# Exploring a minibinder for a DUF4157 protein

The target is a DUF4157 domain-containing protein from Acidimicrobiia bacterium.

Target sequence: MSRPLHMRHNFPAIEALEAGGLDLDAFARIAPGVDPERLLIREARPWFERLVLRRVAAIALPYVVYVHSHTYLRPREDLTKLVVHELVHVSQWREDGYLRFAARYVGDYLRERMRGRSHDEAYRSIRYEVDARACADELLAR

Starting binder: QYYSGPGSYNYSNKQRRRLYTAKDILEGALAFAADLDDDDADDADANLTPEEKRRMMMDYLMVSLMQYLMDGLFSRLRRRR

Structure prediction before any mutation:
Amino acid sequence: MSRPLHMRHNFPAIEALEAGGLDLDAFARIAPGVDPERLLIREARPWFERLVLRRVAAIALPYVVYVHSHTYLRPREDLTKLVVHELVHVSQWREDGYLRFAARYVGDYLRERMRGRSHDEAYRSIRYEVDARACADELLAR
Amino acid sequence: QYYSGPGSYNYSNKQRRRLYTAKDILEGALAFAADLDDDDADDADANLTPEEKRRMMMDYLMVSLMQYLMDGLFSRLRRRR
């Protein structure tokens, strides 16, 4: 079941979506412009985990998702919700473009921190994180 | 013990991480470039063109800058000693 993962350092996102039994048409409505057959989920290297994945299990770049190594090694069906969440971020990146996404993401975070909110409270309040959680919850709730 | 978002988890059990620095950005950029060159043969479905590699490097730099701002700028704005 999990042997292919220890032999590869990436897999196409569709593998996690199908393993979780996800309705791919519903997914396409939530993450427009994202092709899960072509988008790769990559295992993070130790340096990447140390520098980039400081408090999260995964991070989405506009064309790839990196996942912390011990999360990456889980069965594909355990990754479905995470992968949906990150692919919504991919869609958000692509729709808003680099500057708008970065400015809104950082701006939302810093605004809440300056109001005295904790890291976790500020992070959870970022509009893109709110949207990604809502999309993933809706798609997986059925 | 706080945990943000589905599929995410806080695997650090330390109270505080050191601030993300400009050296971290440079070190990470060099390591990321090396990773892009190193993994092509191992992942046949990840045959990246030179244009795709440049795009991914820009993506990484943007994310690194975002982390620098979120992690370090807040501390500077509060004028911590």
């Amino acid at each position: 079941m999990s042997r292919p993962l220890h032999m590869r350092h990436n897999f196409p996102a569709i593998e996690a979506l199908e393993a979780g039994g996800l309705d791919l048409d519903a997914f396409a409505r939530i993450a427009p412009g994202v092709d899960p057959e072509r988008l790769l989920i990559r295992e993070a290297r130790p340096w990447f985990e140390r520098l980039v994945l400081r408090r999260v299990a995964a991070i989405a770049l506009p064309y790839v998702v990196y996942v912390h190594s011990h999360t990456y090694l889980r069965p594909r069906e355990d990754l479905t919700k995470l992968v949906v969440h990150e692919l919504v971020h991919v869609s958000q990146w692509r729709e808003d473009g680099y500057l708008r996404f970065a400015a809104r993401y950082v701006g939302d975070y810093l605004r809440e921190r300056m109001r005295g909110r904790s890291h976790d409270e500020a992070y959870r309040s970022i509009r893109y994180e709110v949207d990604a959680r809502a999309c993933a919850d809706e798609l997986l709730a059925r | 013990q706080y945990y943000s978002g589905p599929g995410s988890y806080n695997y650090s059990n330390k109270q505080r991480r050191r601030l993300y620095t400009a050296k971290d950005i440079l070190e990470g950029a060099l390591a990321f470039a090396a990773d892009l060159d190193d993994d092509d043969a191992d992942d046949a479905d990840a045959n990246l063109t030179p244009e795709e590699k440049r795009r991914m490097m820009m993506d990484y730099l943007m994310v690194s800058l975002m982390q620098y701002l979120m992690d370090g700028l807040f501390s500077r704005l509060r004028r911590r000693r």

All structures and effects described here come from a prediction model, and real binding may differ.

## 1. What happens with valine in place of the binder's Leu19 and phenylalanine in place of its Tyr60?

Result: The mutant is a poorer predicted binder. Loop position 19 only grazes target Arg54 either way. In helix 3, Phe60 still meets target Trp47, Phe48 and Val52, but the binder shifts. The missing hydroxyl may matter, though neither mutation is tested alone.

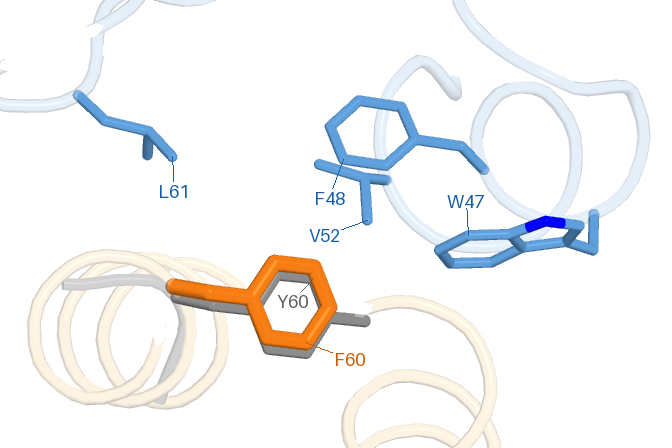
Phenylalanine (orange) in place of Tyr60 (gray), with target Trp47, Phe48, Val52 and Leu61 in blue. The close-ups each come from a single predicted structure, whose polar contacts are dashed; the text goes by what most predictions agree on, which may be fewer bonds.

## 2. What does asparagine in place of Ala31 do?

Result: Predicted binding is stronger, making this the best design so far. Both side chains rest against target Trp47 from helix 1. Nearby, binder Glu27 gains a salt bridge to target Arg50 and contact with Leu51, so the benefit may be indirect.

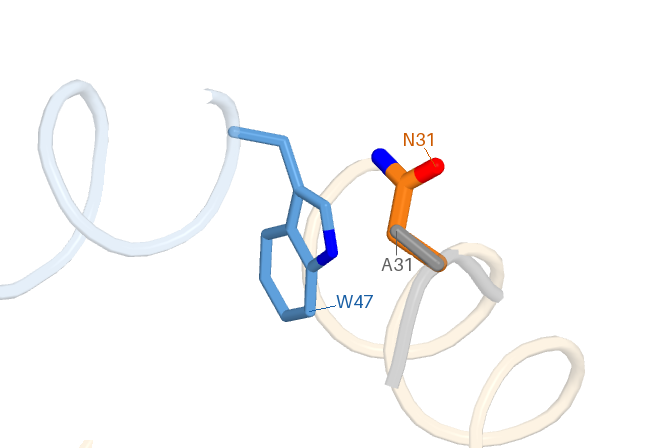
Asparagine in place of Ala31, beside target Trp47.

## 3. How about valine in place of Ala44 and glutamate in place of Met58?

Result: The prediction hardly moves. In helix 2, Val44 turns faint contacts into packing against target Leu40 and a backbone hydrogen bond to Asn10. Position 58, in helix 3, still only brushes target Tyr98. Asn31 alone is carried forward.

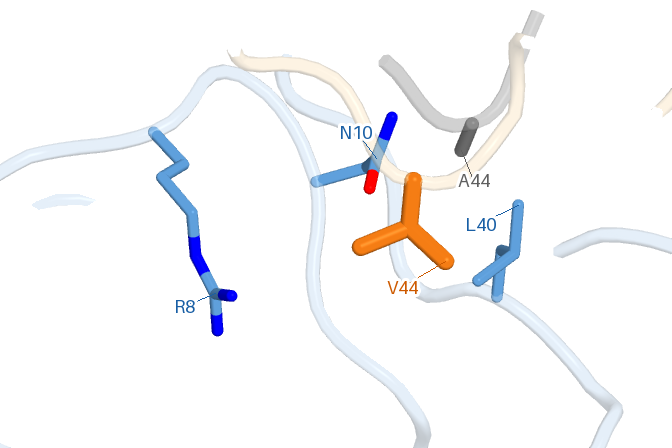
Valine in place of Ala44, near target Arg8, Asn10 and Leu40.

## 4. What follows from phenylalanine in place of Asp24 and tyrosine in place of Asp35?

Result: A large predicted loss. In helix 1, position 24 keeps touching target Leu51. Tyr35 hydrogen-bonds to target Arg42 but gives up aspartate's salt bridge to Arg45 and hydrogen bond to Trp47. That lost charge pairing is a plausible cause, though position 24 may contribute.

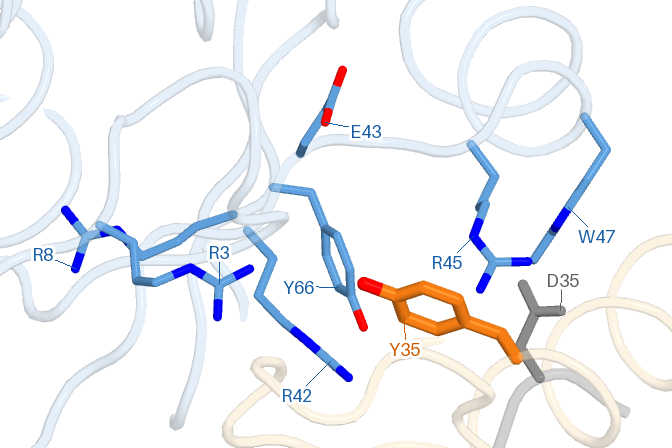
Tyrosine in place of Asp35, near target Arg42, Arg45, Trp47 and Tyr66.

## 5. What about leucine in place of both Tyr20 and Met58?

Result: Predicted binding is about the same. In its loop, Leu20 lies against target Arg54 as tyrosine does, suggesting that a ring is unnecessary. Leu58 loses the faint contact with target Tyr98.

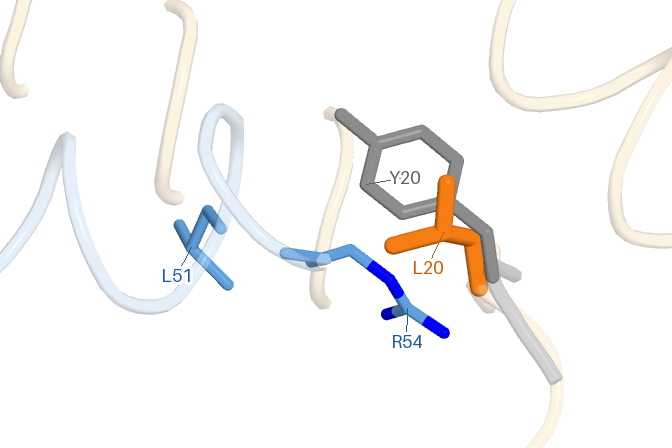
Leucine in place of Tyr20, near target Leu51 and Arg54.

## 6. What comes of serine in place of Arg55 and arginine in place of Gln67?

Result: This mutant comes out far behind in the prediction. In helix 3, short Ser55 loses contact with target Tyr63. Arg67 keeps glutamine's hydrogen bond to the backbone of target Val52, but stops packing against it and brings positive charge near Arg54. Lost packing or repulsion could each be responsible.

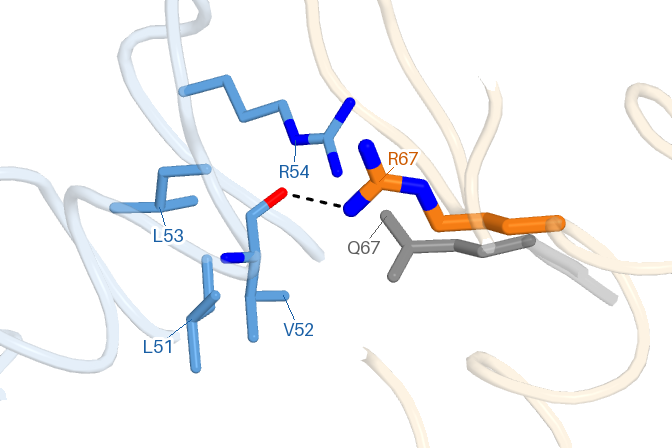
Arginine in place of Gln67, near target Val52 and Arg54.

## 7. How does the binder fare with lysine in place of Arg16 and leucine in place of Tyr60?

Result: It is less likely to bind, by the model. Loop position 16 goes from no lasting contact to grazing target Arg54. Leu60 keeps target Phe48 and Val52 but loses Trp47, which may need a larger side chain to cover it.

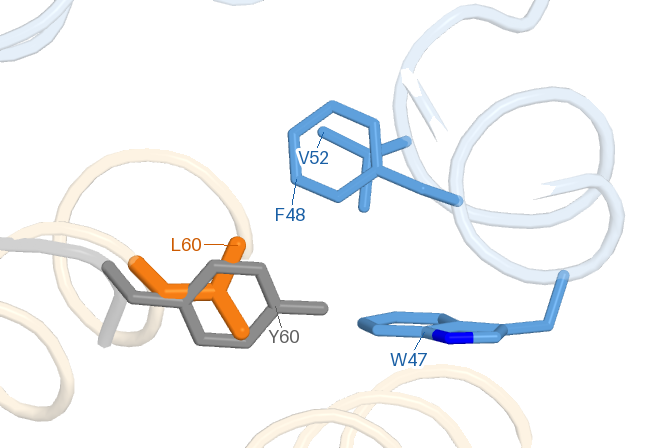
Leucine in place of Tyr60, with target Trp47, Phe48 and Val52.

## 8. What changes with isoleucine in place of Met62?

Result: The two designs are about level in the prediction. From helix 3, isoleucine retains target Trp93 and Tyr98 but misses Ala102. A shorter hydrophobic side chain seems sufficient.

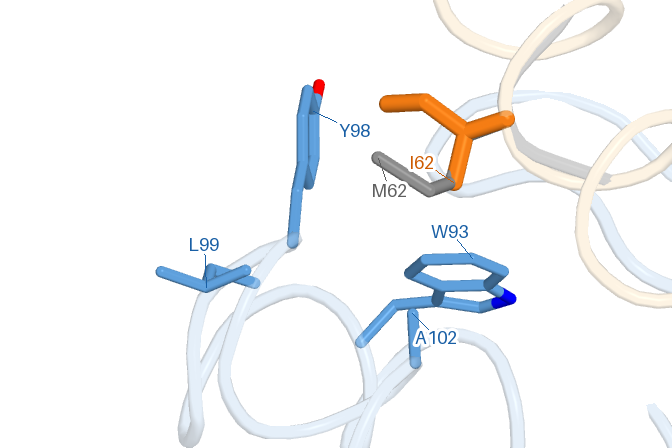
Isoleucine in place of Met62, near target Trp93, Tyr98 and Ala102.

## 9. What is the effect of glutamate in place of Asp42?

Result: No clear predicted gain or loss. This loop residue trades contact with target His9 for a salt bridge to Arg3. Such a pair may add little if it is exposed to water.

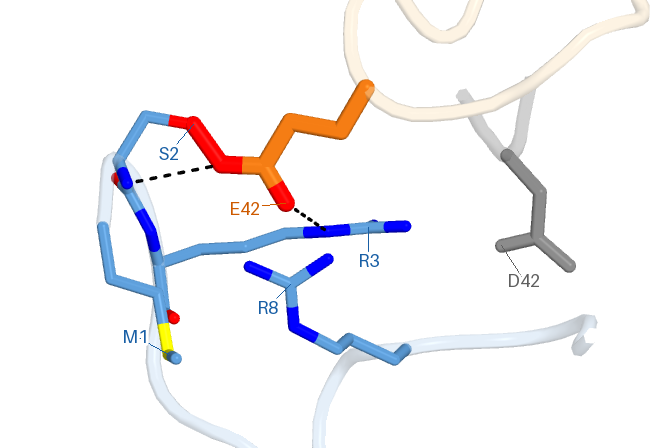
Glutamate in place of Asp42, near target Arg3 and Arg8, with the old binder overlaid on the new pose.

## 10. What about asparagine in place of Gln1 and lysine in place of Asp59?

Result: Predicted binding barely changes. The binder's tip loses a faint contact with target Arg124. In helix 3, Lys59 drops the hydrogen bond to target Tyr98, keeps packing against it, Leu61 and Pro62, and adds Trp93. Packing may matter more than charge here.

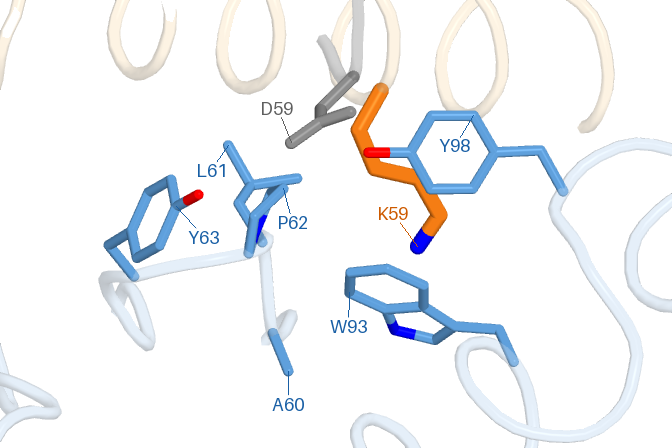
Lysine in place of Asp59, among target Leu61, Pro62, Trp93 and Tyr98.

## 11. What does glutamate in place of Asp71 bring?

Result: The mutant is about as likely to bind, by the model. The longer acid in helix 3 keeps the salt bridge to target Arg54, adds one to Arg55 and touches His119. Either acid appears to suit this positive patch.

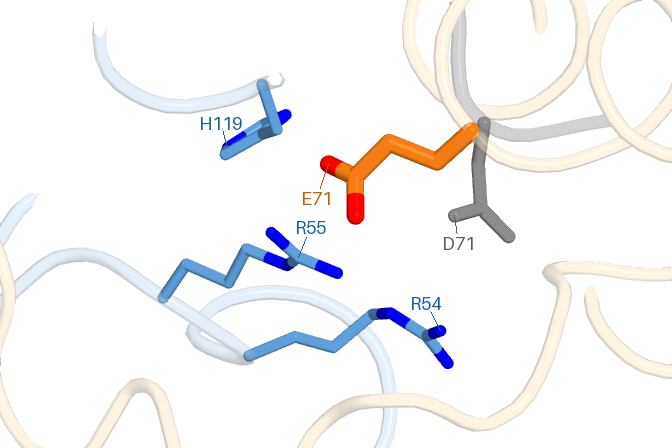
Glutamate in place of Asp71, with target Arg54, Arg55 and His119.

## 12. What happens with asparagine in place of Asp45 and methionine in place of Gln67?

Result: The mutant comes out ahead in the prediction and becomes the best design so far. In helix 2, Asn45 exchanges a salt bridge to target Arg42 for a hydrogen bond. Met67 gives up the backbone hydrogen bond to target Val52 but still packs there, and its nonpolar chain may suit valine better. The binder shifts, with Phe32 reaching target Phe48 and Met56 reaching Val64. Neither mutation can be credited alone.

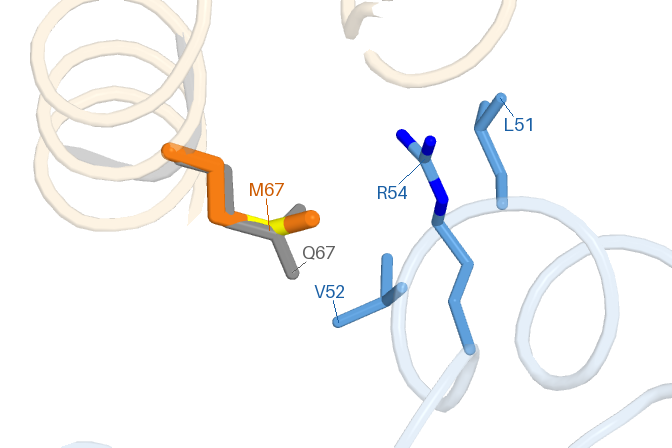
Methionine in place of Gln67, near target Leu51, Val52 and Arg54.

## 13. What does tyrosine in place of Met62 do?

Result: Predicted binding is much weaker. Tyrosine keeps target Trp93, Tyr98 and Ala102 and even hydrogen-bonds to Tyr98's backbone. However, the binder moves, losing the Phe32 contact with target Phe48 and the Asn45 bond to target Arg42. Since isoleucine is tolerated, the ring is probably too bulky.

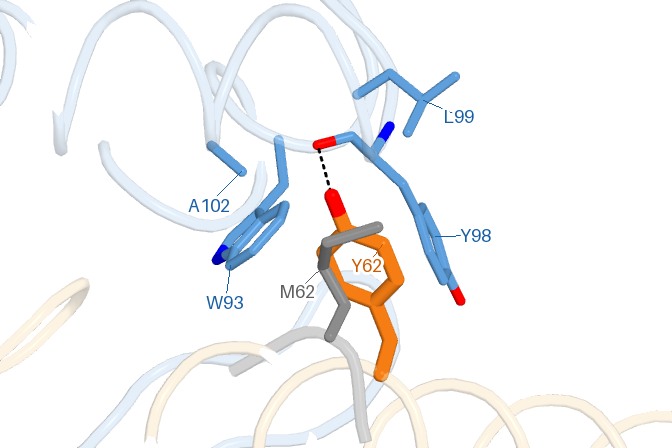
Tyrosine in place of Met62, near target Trp93, Tyr98 and Ala102.

## 14. How about lysine in place of Tyr20 and valine in place of Met56?

Result: This is a far poorer predicted binder. Lys20 loses contact with target Arg54, perhaps through repulsion that neutral tyrosine and leucine avoid. In helix 3, Val56 still touches target Val64, but its branched shape favors helices less than methionine does. Either could explain the loss.

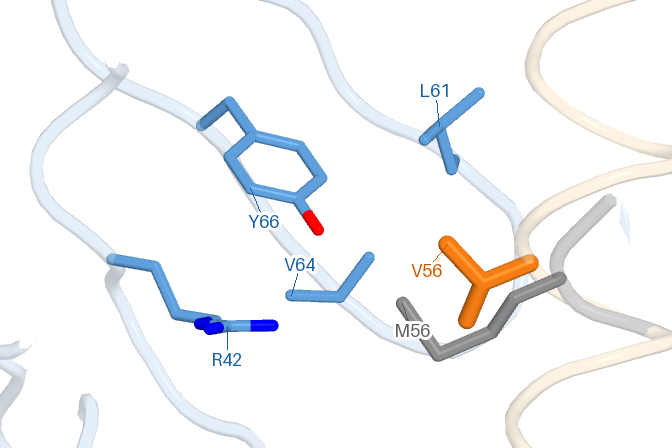
Valine in place of Met56, near target Leu61, Val64 and Tyr66.

## 15. What follows from lysine in place of Met58?

Result: The prediction is essentially unchanged. Lysine makes fuller contact with target Tyr98 than methionine does. With glutamate and leucine also tolerated, this position seems to contribute little.

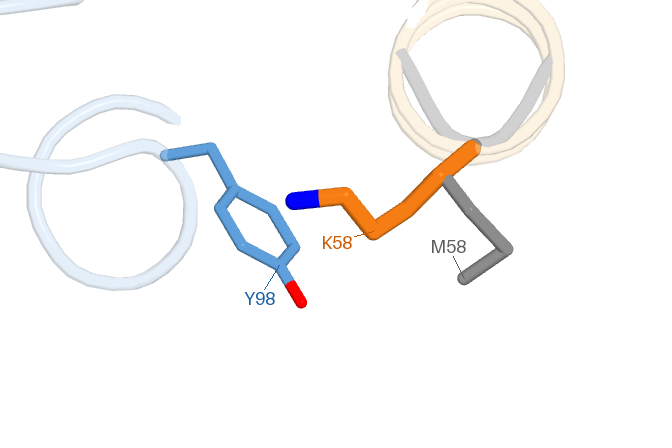
Lysine in place of Met58, beside target Tyr98.

## 16. What comes of aspartate in place of Tyr2 and threonine in place of Glu27?

Result: Predicted binding stays similar. Loop position 2 only skims target Lys81 either way, while shorter Thr27 loosens helix 1's contact with target Leu51. That contact appears dispensable.

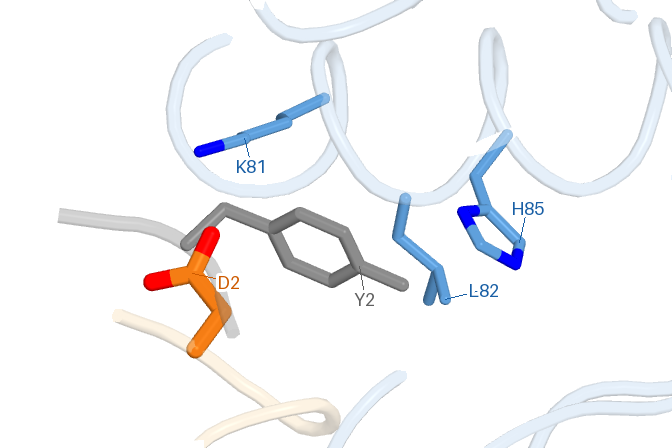
Aspartate in place of Tyr2, near target Lys81, Leu82 and His85.

## 17. What about tyrosine in place of Asn10 and glutamine in place of Ala41?

Result: The mutant is neither ahead nor behind in the prediction. Both loop positions start without lasting target contacts. Tyr10 now lies against target Arg55 and Val56, and Gln41 brushes Arg45. Why the added contact brings no predicted gain is unclear.

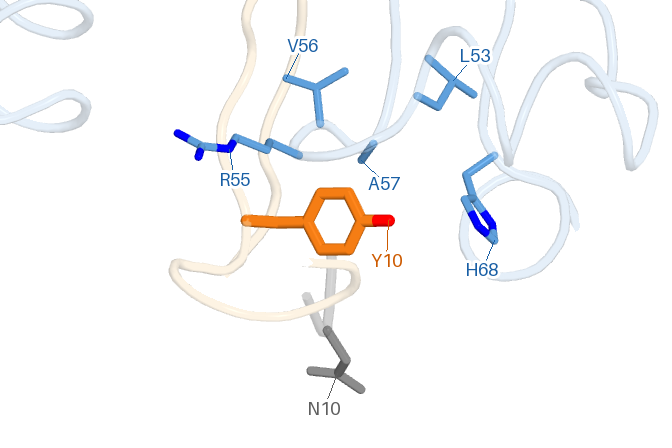
Tyrosine in place of Asn10, near target Arg55 and Val56, with the old binder overlaid on the new pose.

## 18. What is the effect of glutamine in place of Tyr60?

Result: The mutant is much less likely to bind, by the model. Glutamine still touches target Trp47 and Phe48, but swaps Val52 for Tyr66 as the binder shifts. A flexible polar amide probably fills this hydrophobic site less well than tyrosine's ring.

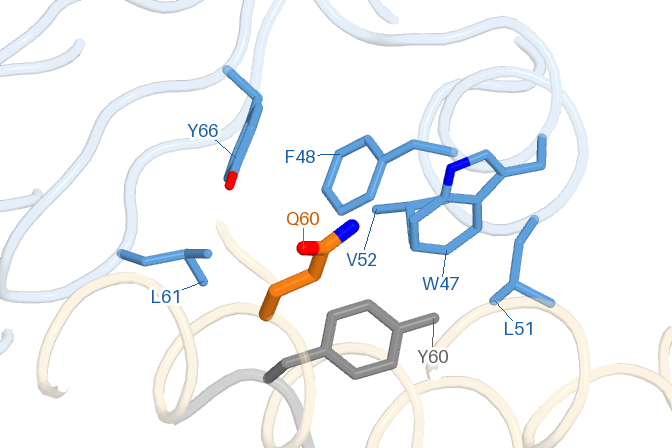
Glutamine in place of Tyr60, among target Trp47, Phe48, Val52 and Tyr66.

## 19. What happens with asparagine in place of Tyr9 and serine in place of Ala44?

Result: Predicted binding holds roughly steady. Loop residue Asn9 leaves target Ala57 and only grazes His68, while Ser44 turns a faint contact with target Arg42 into a hydrogen bond. Both positions may be peripheral, or their effects may cancel.

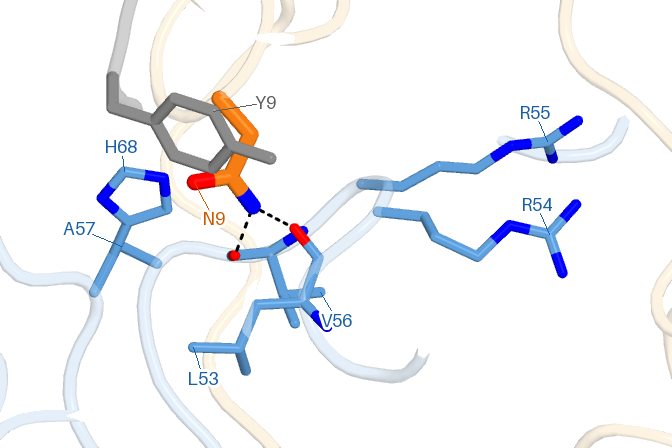
Asparagine in place of Tyr9, near target Ala57 and His68, with the old binder overlaid on the new pose.

## The final design

Mutant 12 is the best overall, carrying asparagine in place of Ala31 and Asp45, and methionine in place of Gln67. It is a far better predicted binder than the start, with a confidently modelled interface.

Final binder: QYYSGPGSYNYSNKQRRRLYTAKDILEGALNFAADLDDDDADDANANLTPEEKRRMMMDYLMVSLMMYLMDGLFSRLRRRR

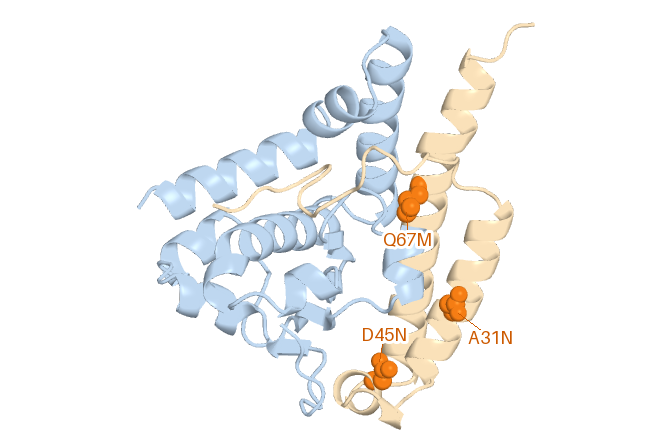
The final complex, with the target pale blue, the binder pale orange and the changed side chains as orange spheres.

## What this target wants

The predictions favor a helix laid across the target's hydrophobic surface. Binder Tyr60 covers target Trp47, Phe48 and Val52, and every mutant replacing it falls behind, though only glutamine is tested alone. Position 62 suits methionine or isoleucine against target Trp93 and Tyr98, and nonpolar Met67 sits against target Val52. Binder Phe32, Val63, Met66 and Met70 extend this packing but are never mutated.

Around that core, the predictions favor Asn31 beside target Trp47 and an acid at 71 facing target Arg54. Less certainly, they support Asp35 paired with target Arg45 and Asn45 with target Arg42. Position 58 is permissive, and extra loop contacts bring little predicted benefit.

The clearest things to avoid are glutamine at 60 and tyrosine at 62. Paired mutations also caution against positive charge at 20 or 67, close to target Arg54.